# Mutating a minibinder against a type-4 uracil-DNA glycosylase

The binder covers a largely helical surface of a bacterial type-4 uracil-DNA glycosylase, together with a loop near the end of the chain. Lysines and arginines lie among hydrophobic side chains there, offering both charge pairing and nonpolar packing. All structures and binding outcomes here are computed, and none comes from an assay.

Target sequence: MARRTLTKTAKRATPSPTESTSAKPDNDSFDAIALDLKDCTRCKLCKQGRSQIVLGEGNPKARLMFVGEAPGEQEDTEGRPFVGRSGQLLDKMIEAIGLTRADVFIANIVKCRPPENRNPEPDEIETCSPYLHRQLEIVKPEIILALGKFASQTLLQTETRISDLRGTFQNYRGAKLMPTFHPAYLLRNPSSKKDAWTDWQTVAKELKLKIPNIKNSAPQ

Starting binder, 93 residues: MKIEKARVLSIELLGEGKYRVELLVEEKLSSGEVVKRRKVLVVEKLTPEFAIMIVLAEDLYVDLEASVFYIVYPDKGPEEERVDFKIIGVEEQ

Computed backbone of the complex, before any changes:
Amino acid sequence: MARRTLTKTAKRATPSPTESTSAKPDNDSFDAIALDLKDCTRCKLCKQGRSQIVLGEGNPKARLMFVGEAPGEQEDTEGRPFVGRSGQLLDKMIEAIGLTRADVFIANIVKCRPPENRNPEPDEIETCSPYLHRQLEIVKPEIILALGKFASQTLLQTETRISDLRGTFQNYRGAKLMPTFHPAYLLRNPSSKKDAWTDWQTVAKELKLKIPNIKNSAPQ
Amino acid sequence: MKIEKARVLSIELLGEGKYRVELLVEEKLSSGEVVKRRKVLVVEKLTPEFAIMIVLAEDLYVDLEASVFYIVYPDKGPEEERVDFKIIGVEEQ
């Protein structure tokens, strides 16, 4: 209506800024995902105290992709996934299988920090998880390591306990998925680190990685 | 017995069950002051599993005179896991 031509017959409202302006592109990219998520207001988390959106990071052709639940406080501040205390443990374990952050891809199911680090709610997951699925379609990992009960149950659409899920490969969208304990759980329950390490060794063997010399361990 | 808090900065398999272990050790001075000192050890009799577990430990202690690591598990109460090793070398910086 306004500048295009007031059609001779109708007033036209401008589109709402919350309307989607893109369909999933045939040649998707991380830049396209980043553009679609810039200043995102699609779920209520945008108004509940996030400082920024945490997209994920790593090798766009990673053989191993980590999927967590949501950004925490440090991740929200830095705009990067898994950079707090639990992220530091994750880094040690990545190095222990002979990889670096640059070799893998790391992302969360939701990209915005929930208030007080609560679990994401079903409507938040439904709104945000399509972007995780776009990341999975770009990366096409051989293996997904699902970090913790929430991420594992959400991706596998099950109520099965993490203690019963972990350690066995599942199928997820053409990739193998290994459920395991979340690094934050391991910080609170360090006696479970041996079980988690067994899961990680199973993943490393499947990828045909040599179990390495650990150099430059990053425990801080 | 001198049990000091430690953190593994790096660990490298040298072959045949031998490891180069770089530690950051919290040493208590006679003044009562606590300082962090880097120590580089060449050890043997450390299994691959325990080499990883001392790297991943949040609550690691070492007794260099007894050649023992202690991994503390706060979620299990006062329990600790003793990890024996043998020092066969010390590296100068």

The binder's first helix lies against target Lys92, Met93, Lys194 and Trp197, while its first strand follows the target loop from Asn213 to Pro219. Binder loops reach target Arg85 and the stretch from Asn189 to Ser191. Each candidate mutates the best design so far and is compared with it.

## E12P and D75S

For E12P with D75S, the predicted binding verdict is strongly unfavorable. Binder Asp75 originally hydrogen-bonds to target Ser191, including its backbone, and Glu12 rests against target Asn213. Serine has less reach than aspartate, and proline disrupts strands. Either could matter, but the candidate has no reliable pose to inspect.

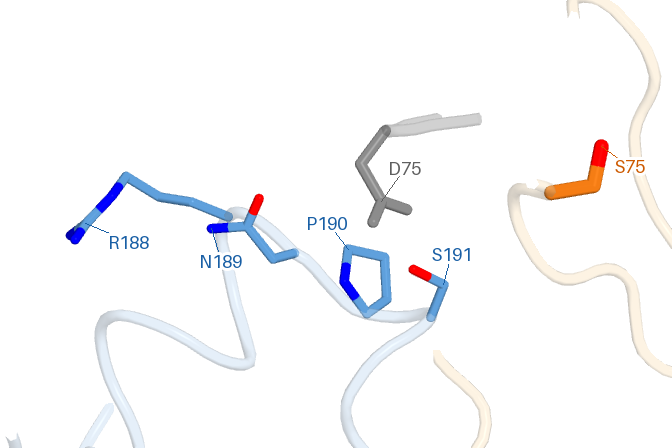
D75S, overlaid on the earlier pose near target Asn189, Pro190 and Ser191, with the old side chain gray, the new one orange and target residues blue. In every panel, a dashed line is a polar contact in that particular model; a bond that most other predictions lack is treated as absent in the text.

## V8A, L9M, E12Q and D75V

Together, V8A, L9M, E12Q and D75V greatly reduce predicted affinity, leaving the binding geometry uncertain. Binder Val8 and Leu9 have little target contact to lose. Valine at 75 cannot make side-chain hydrogen bonds to target Ser191, a plausible but unisolated cause.

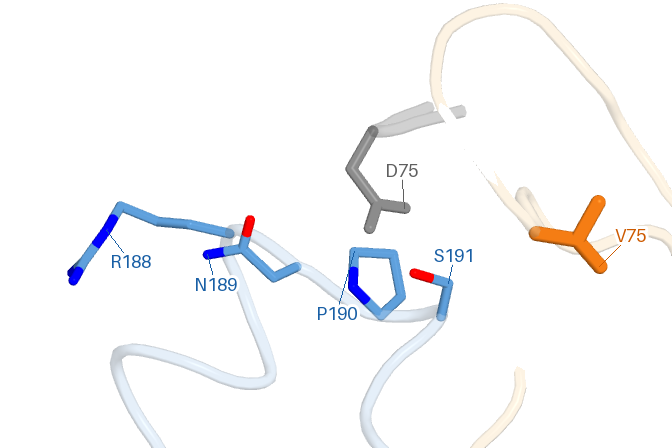
D75V, overlaid on the earlier pose beside target Arg188 through Ser191.

## K76Q

With K76Q, binding is expected to fall sharply, and no dependable pose emerges. Binder Lys76 only packs against target Ser191, which does not explain so large an effect. Still, this lone mutation shows that neutral glutamine is a poor stand-in for lysine here.

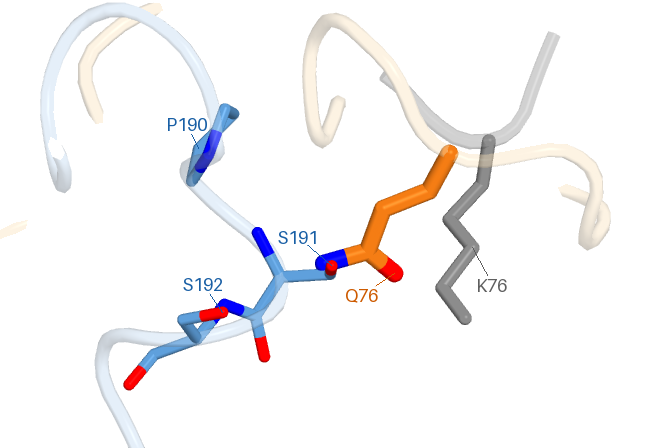
K76Q, overlaid on the earlier pose near target Pro190, Ser191 and Ser192.

## S10Y and E58S

S10Y with E58S appears to compromise predicted binding. The pose shifts, and binder Tyr10 lies against target Asn213, Ile214 and Lys215, where serine made only glancing contact. Binder Ser58 hydrogen-bonds to target Lys193, replacing glutamate's salt bridge to Arg85 and packing on Leu187. The added packing may not repay the lost charge pair.

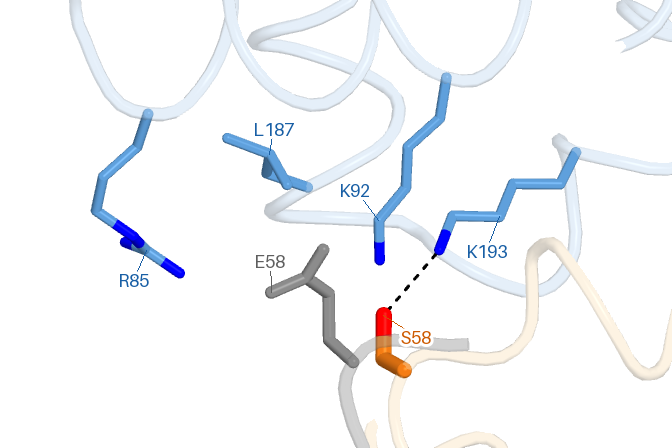
E58S with target Arg85, Lys92, Leu187 and Lys193.

## V8P, E49H, V55A and E81Q

Looking at V8P, E49H, V55A and E81Q, the computed verdict is heavily unfavorable, with no trustworthy pose. Binder Glu49 and Glu81 both form salt bridges with target Lys194, and this candidate removes both acids. That may be costly, although proline could also disturb the first strand.

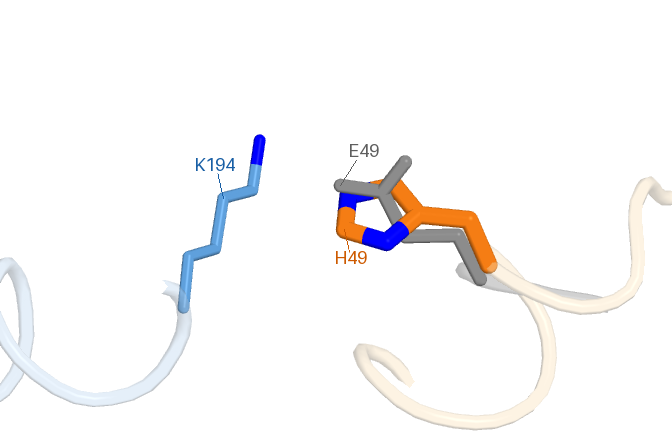
E49H, overlaid on the earlier pose beside target Lys194.

## E49Q and Y73I

The E49Q and Y73I substitutions lower predicted affinity substantially, and the binder's placement becomes uncertain. Glutamine removes a charge facing target Lys194, while isoleucine replaces the flat ring resting on target Pro190 and Ser191. Aromatic rings pack well against proline, so either change could contribute.

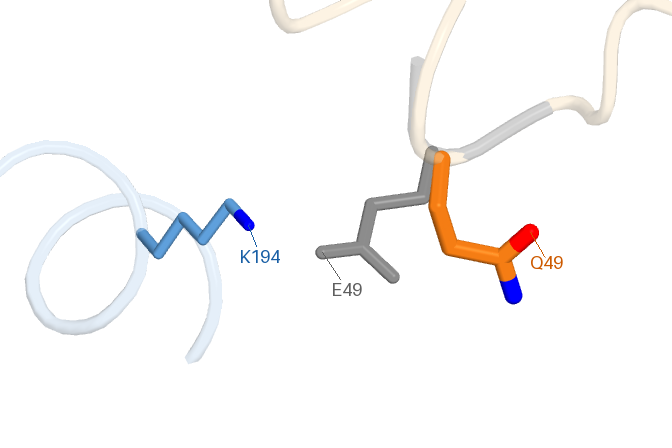
E49Q, overlaid on the earlier pose beside target Lys194.

## E12P, V55Q, E58D and Y73W

Once E12P, V55Q, E58D and Y73W are introduced, binding is expected to drop steeply. Binder position 58 stays acidic and 73 aromatic, but aspartate has less reach toward target Arg85 and tryptophan needs more room beside target Pro190. With the strand proline also present and no credible pose, the cause remains open.

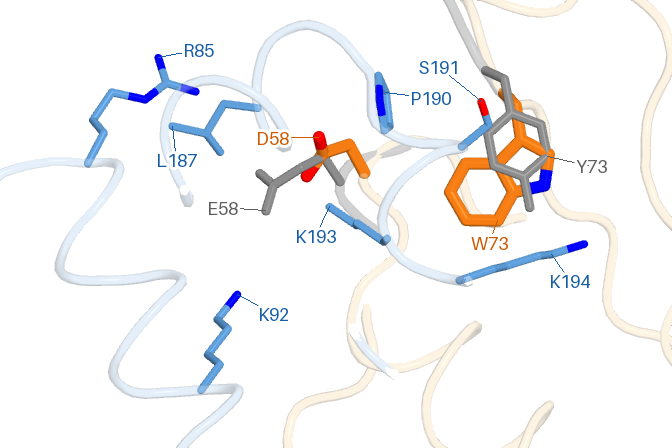
Y73W and E58D with target Arg85, Leu187, Pro190 and Ser191.

## R7Q, S10R, E12R and E58W

R7Q, S10R, E12R and E58W appear to weaken modelled binding severely, giving no settled pose. Tryptophan cannot keep the salt bridge to target Arg85. The set also makes the binder more positive, which may suit this basic surface poorly.

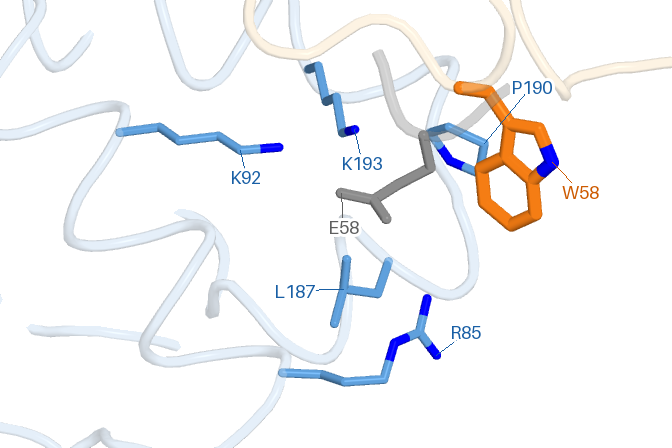
E58W, overlaid on the earlier pose near target Arg85, Leu187 and Lys193.

## R7S and E49D

For R7S with E49D, the predicted verdict is favorable. Binder Ser7 gives up arginine's contact with target Pro219, and Asp49 trades the salt bridge to target Lys194 for a hydrogen bond to Gln201. That bridge is evidently dispensable, although the gain cannot be assigned to either mutation. Both are carried forward.

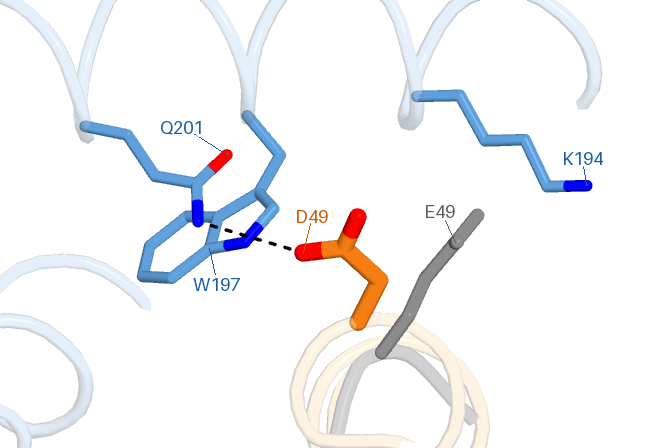
E49D with target Lys194, Trp197 and Gln201.

## L9F and M53L

The L9F and M53L pair reduces predicted affinity. Binder Phe9 reaches target Ala218 and Pro219 but loses Leu9's backbone hydrogen bond with Asn216. Binder Leu53 keeps methionine's contact with target Lys194 but loses Trp197, perhaps because a shorter, branched chain fits less well there.

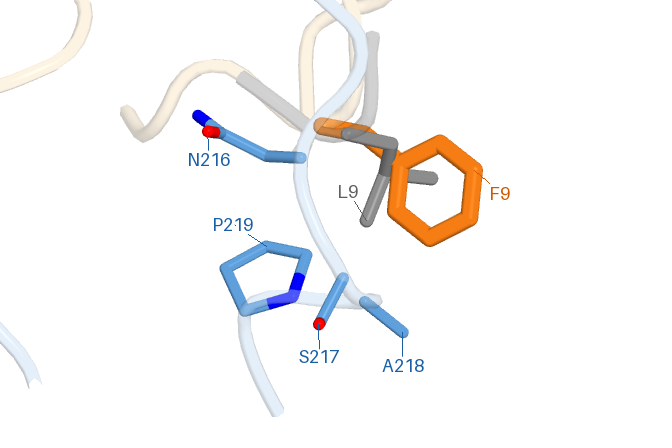
L9F with target Asn216 through Pro219.

## I52S and V55A

With I52S and V55A, binding is expected to decrease greatly, and no convincing pose remains. Binder Ile52 sits against target Ala96, Trp197 and Ile214, with Val55 at the edge of this patch. Smaller side chains, one of them polar, probably leave that hydrophobic surface poorly covered.

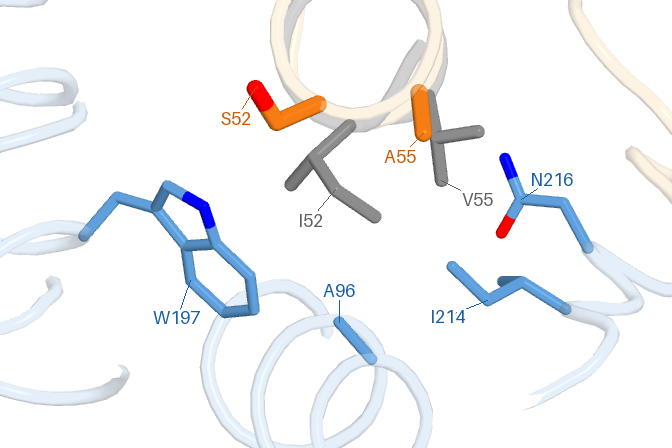
I52S and V55A, overlaid on the earlier pose near target Ala96, Trp197, Ile214 and Asn216.

## E12H, V55Y, A57Y and E58Q

E12H, V55Y, A57Y and E58Q appear to impair predicted binding severely. In a shifted pose, binder Tyr55 packs and hydrogen-bonds with target Lys92 and Glu95, and Tyr57 lies against target Pro190 and Lys193. However, binder Gln58 loses the salt bridge to target Arg85, His12 leaves target Asn213, and Tyr73 leaves target Pro190. The new contacts seem not to compensate for those displaced.

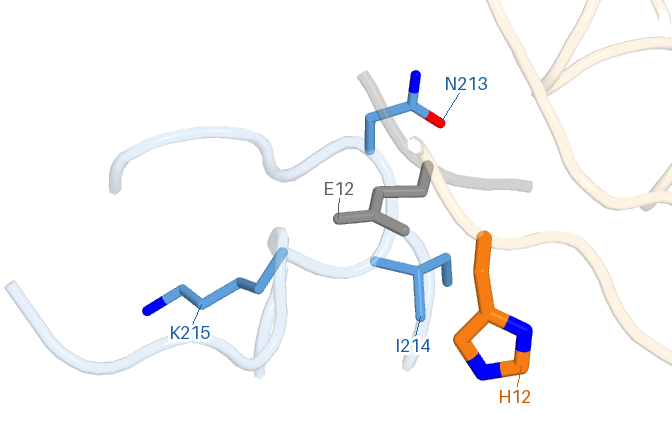
E12H with target Asn213, Ile214 and Lys215.

## V55F

Looking at V55F, the computed binding verdict is favorable. Valine only grazes target Lys92, Ile214 and Asn216, whereas phenylalanine packs against them. The ring probably fills spare space, which appears to outweigh the lost packing of binder Ile11 on target Ile214 and the lost bond from binder Asp49 to target Gln201. The earlier tyrosine came with other mutations, so it is no clean comparison. V55F is retained.

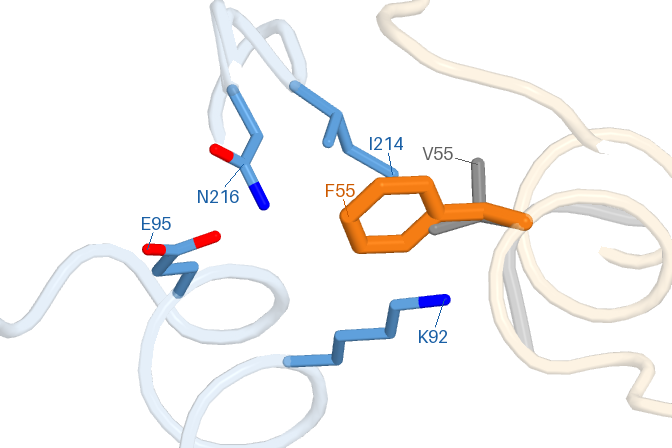
V55F with target Lys92, Glu95, Ile214 and Asn216.

## S7R, L9D, L13Y and P74M

The S7R, L9D, L13Y and P74M substitutions enhance predicted affinity. Binder Tyr13 packs on target Ala218, where leucine only brushed Asn213. The restored Arg7 and new Met74 skim the target, and Asp9 has no lasting contact. Binder Phe55 gains a backbone hydrogen bond to target Lys92, while contacts of binder Ile11, Glu12 and Phe55 with target Ile214, Asn213 and Asn216 are lost. This mixed exchange does not clearly explain the gain. All four mutations are kept.

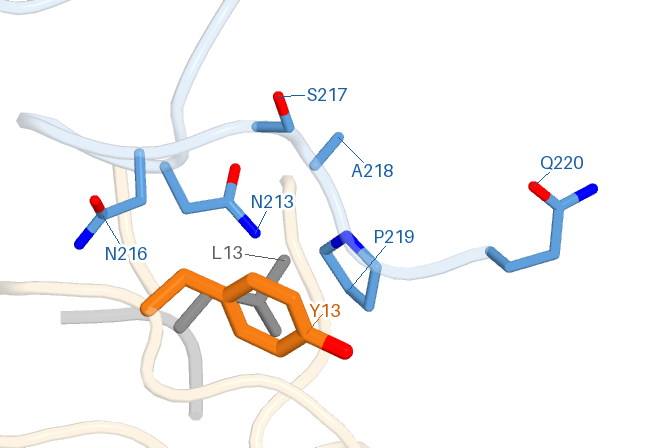
L13Y with target Asn213 and Asn216 through Gln220.

## Y13S and P48L

Once Y13S and P48L are made, binding is expected to stay about level. The pose shifts, binder Ser13 and Leu48 both meet target Ile214, and binder Asp49 hydrogen-bonds to target Trp197. These contacts may offset the loss of tyrosine's packing on target Ala218. Neither mutation is carried forward.

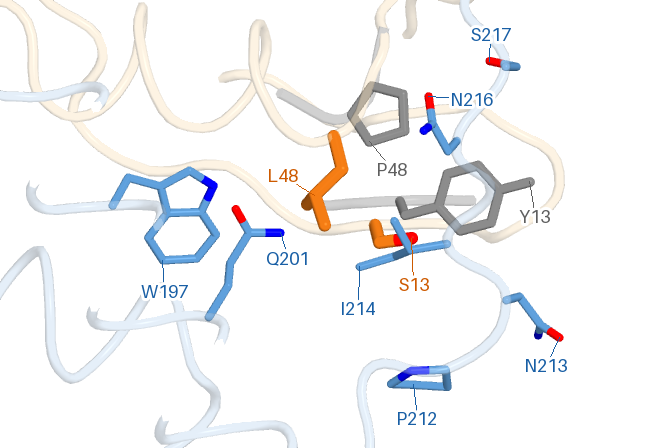
Y13S and P48L with target Trp197, Asn213 and Ile214.

## A57D

A57D appears to compromise predicted binding badly. Binder residue 57 only grazes target Lys193 before and after, and no salt bridge forms, so the contacts do not explain the loss. This loop position may need a very small side chain, which would also fit the poor showing of the Tyr57 candidate.

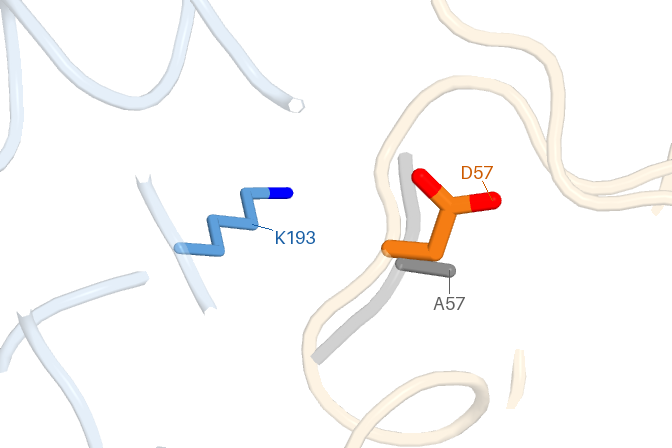
A57D beside target Lys193.

## M53Y

For M53Y, the predicted verdict is strongly unfavorable. Binder Tyr53 touches target Lys194 and Trp197 just as methionine does, so the partners alone give no explanation. A flexible, unbranched chain may fit here better than either a rigid ring or the leucine tried earlier.

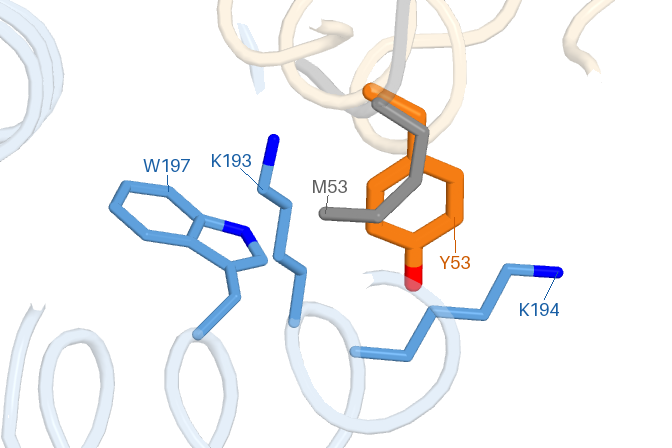
M53Y with target Lys193, Lys194 and Trp197.

## The resulting design

The best design overall comes from the S7R, L9D, L13Y and P74M candidate. It differs from the start by L9D, L13Y, E49D, V55F and P74M, with Arg7 restored. Its interface is modelled with confidence, and its predicted binding is far better than that of the starting design.

Final binder sequence: MKIEKARVDSIEYLGEGKYRVELLVEEKLSSGEVVKRRKVLVVEKLTPDFAIMIFLAEDLYVDLEASVFYIVYMDKGPEEERVDFKIIGVEEQ

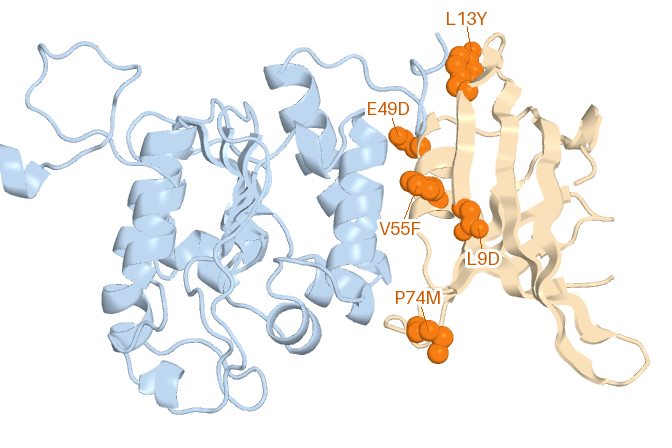
The whole final complex, with the target pale blue, the binder pale orange and side chains that differ from the start as orange spheres.

## What this target wants from a binder

The predictions favor a hydrophobic helix face. Binder Ile52 covers target Ala96, Trp197 and Ile214, Met53 lies against target Lys194 and Trp197, and Leu56, never varied, meets target Leu89, Lys92 and Met93. Phenylalanine at binder position 55, packing on target Lys92 and Ile214, is the only improvement traced to a single mutation.

Around this core, the predictions favor binder Glu58 paired with target Arg85, Glu81 paired with target Lys194, Tyr73 on target Pro190, and Asp75 hydrogen-bonded to target Ser191. Every candidate altering these residues fares worse, though always with other mutations present. Binder position 49 accepts aspartate without a salt bridge, and contacts along the first strand seem more exchangeable.

The clearest changes to avoid are K76Q, A57D and M53Y, each predicted to be very damaging alone. Shrinking the hydrophobic side chains at binder positions 52 and 55 or putting proline in the first strand also looks risky, on evidence from combined mutations only.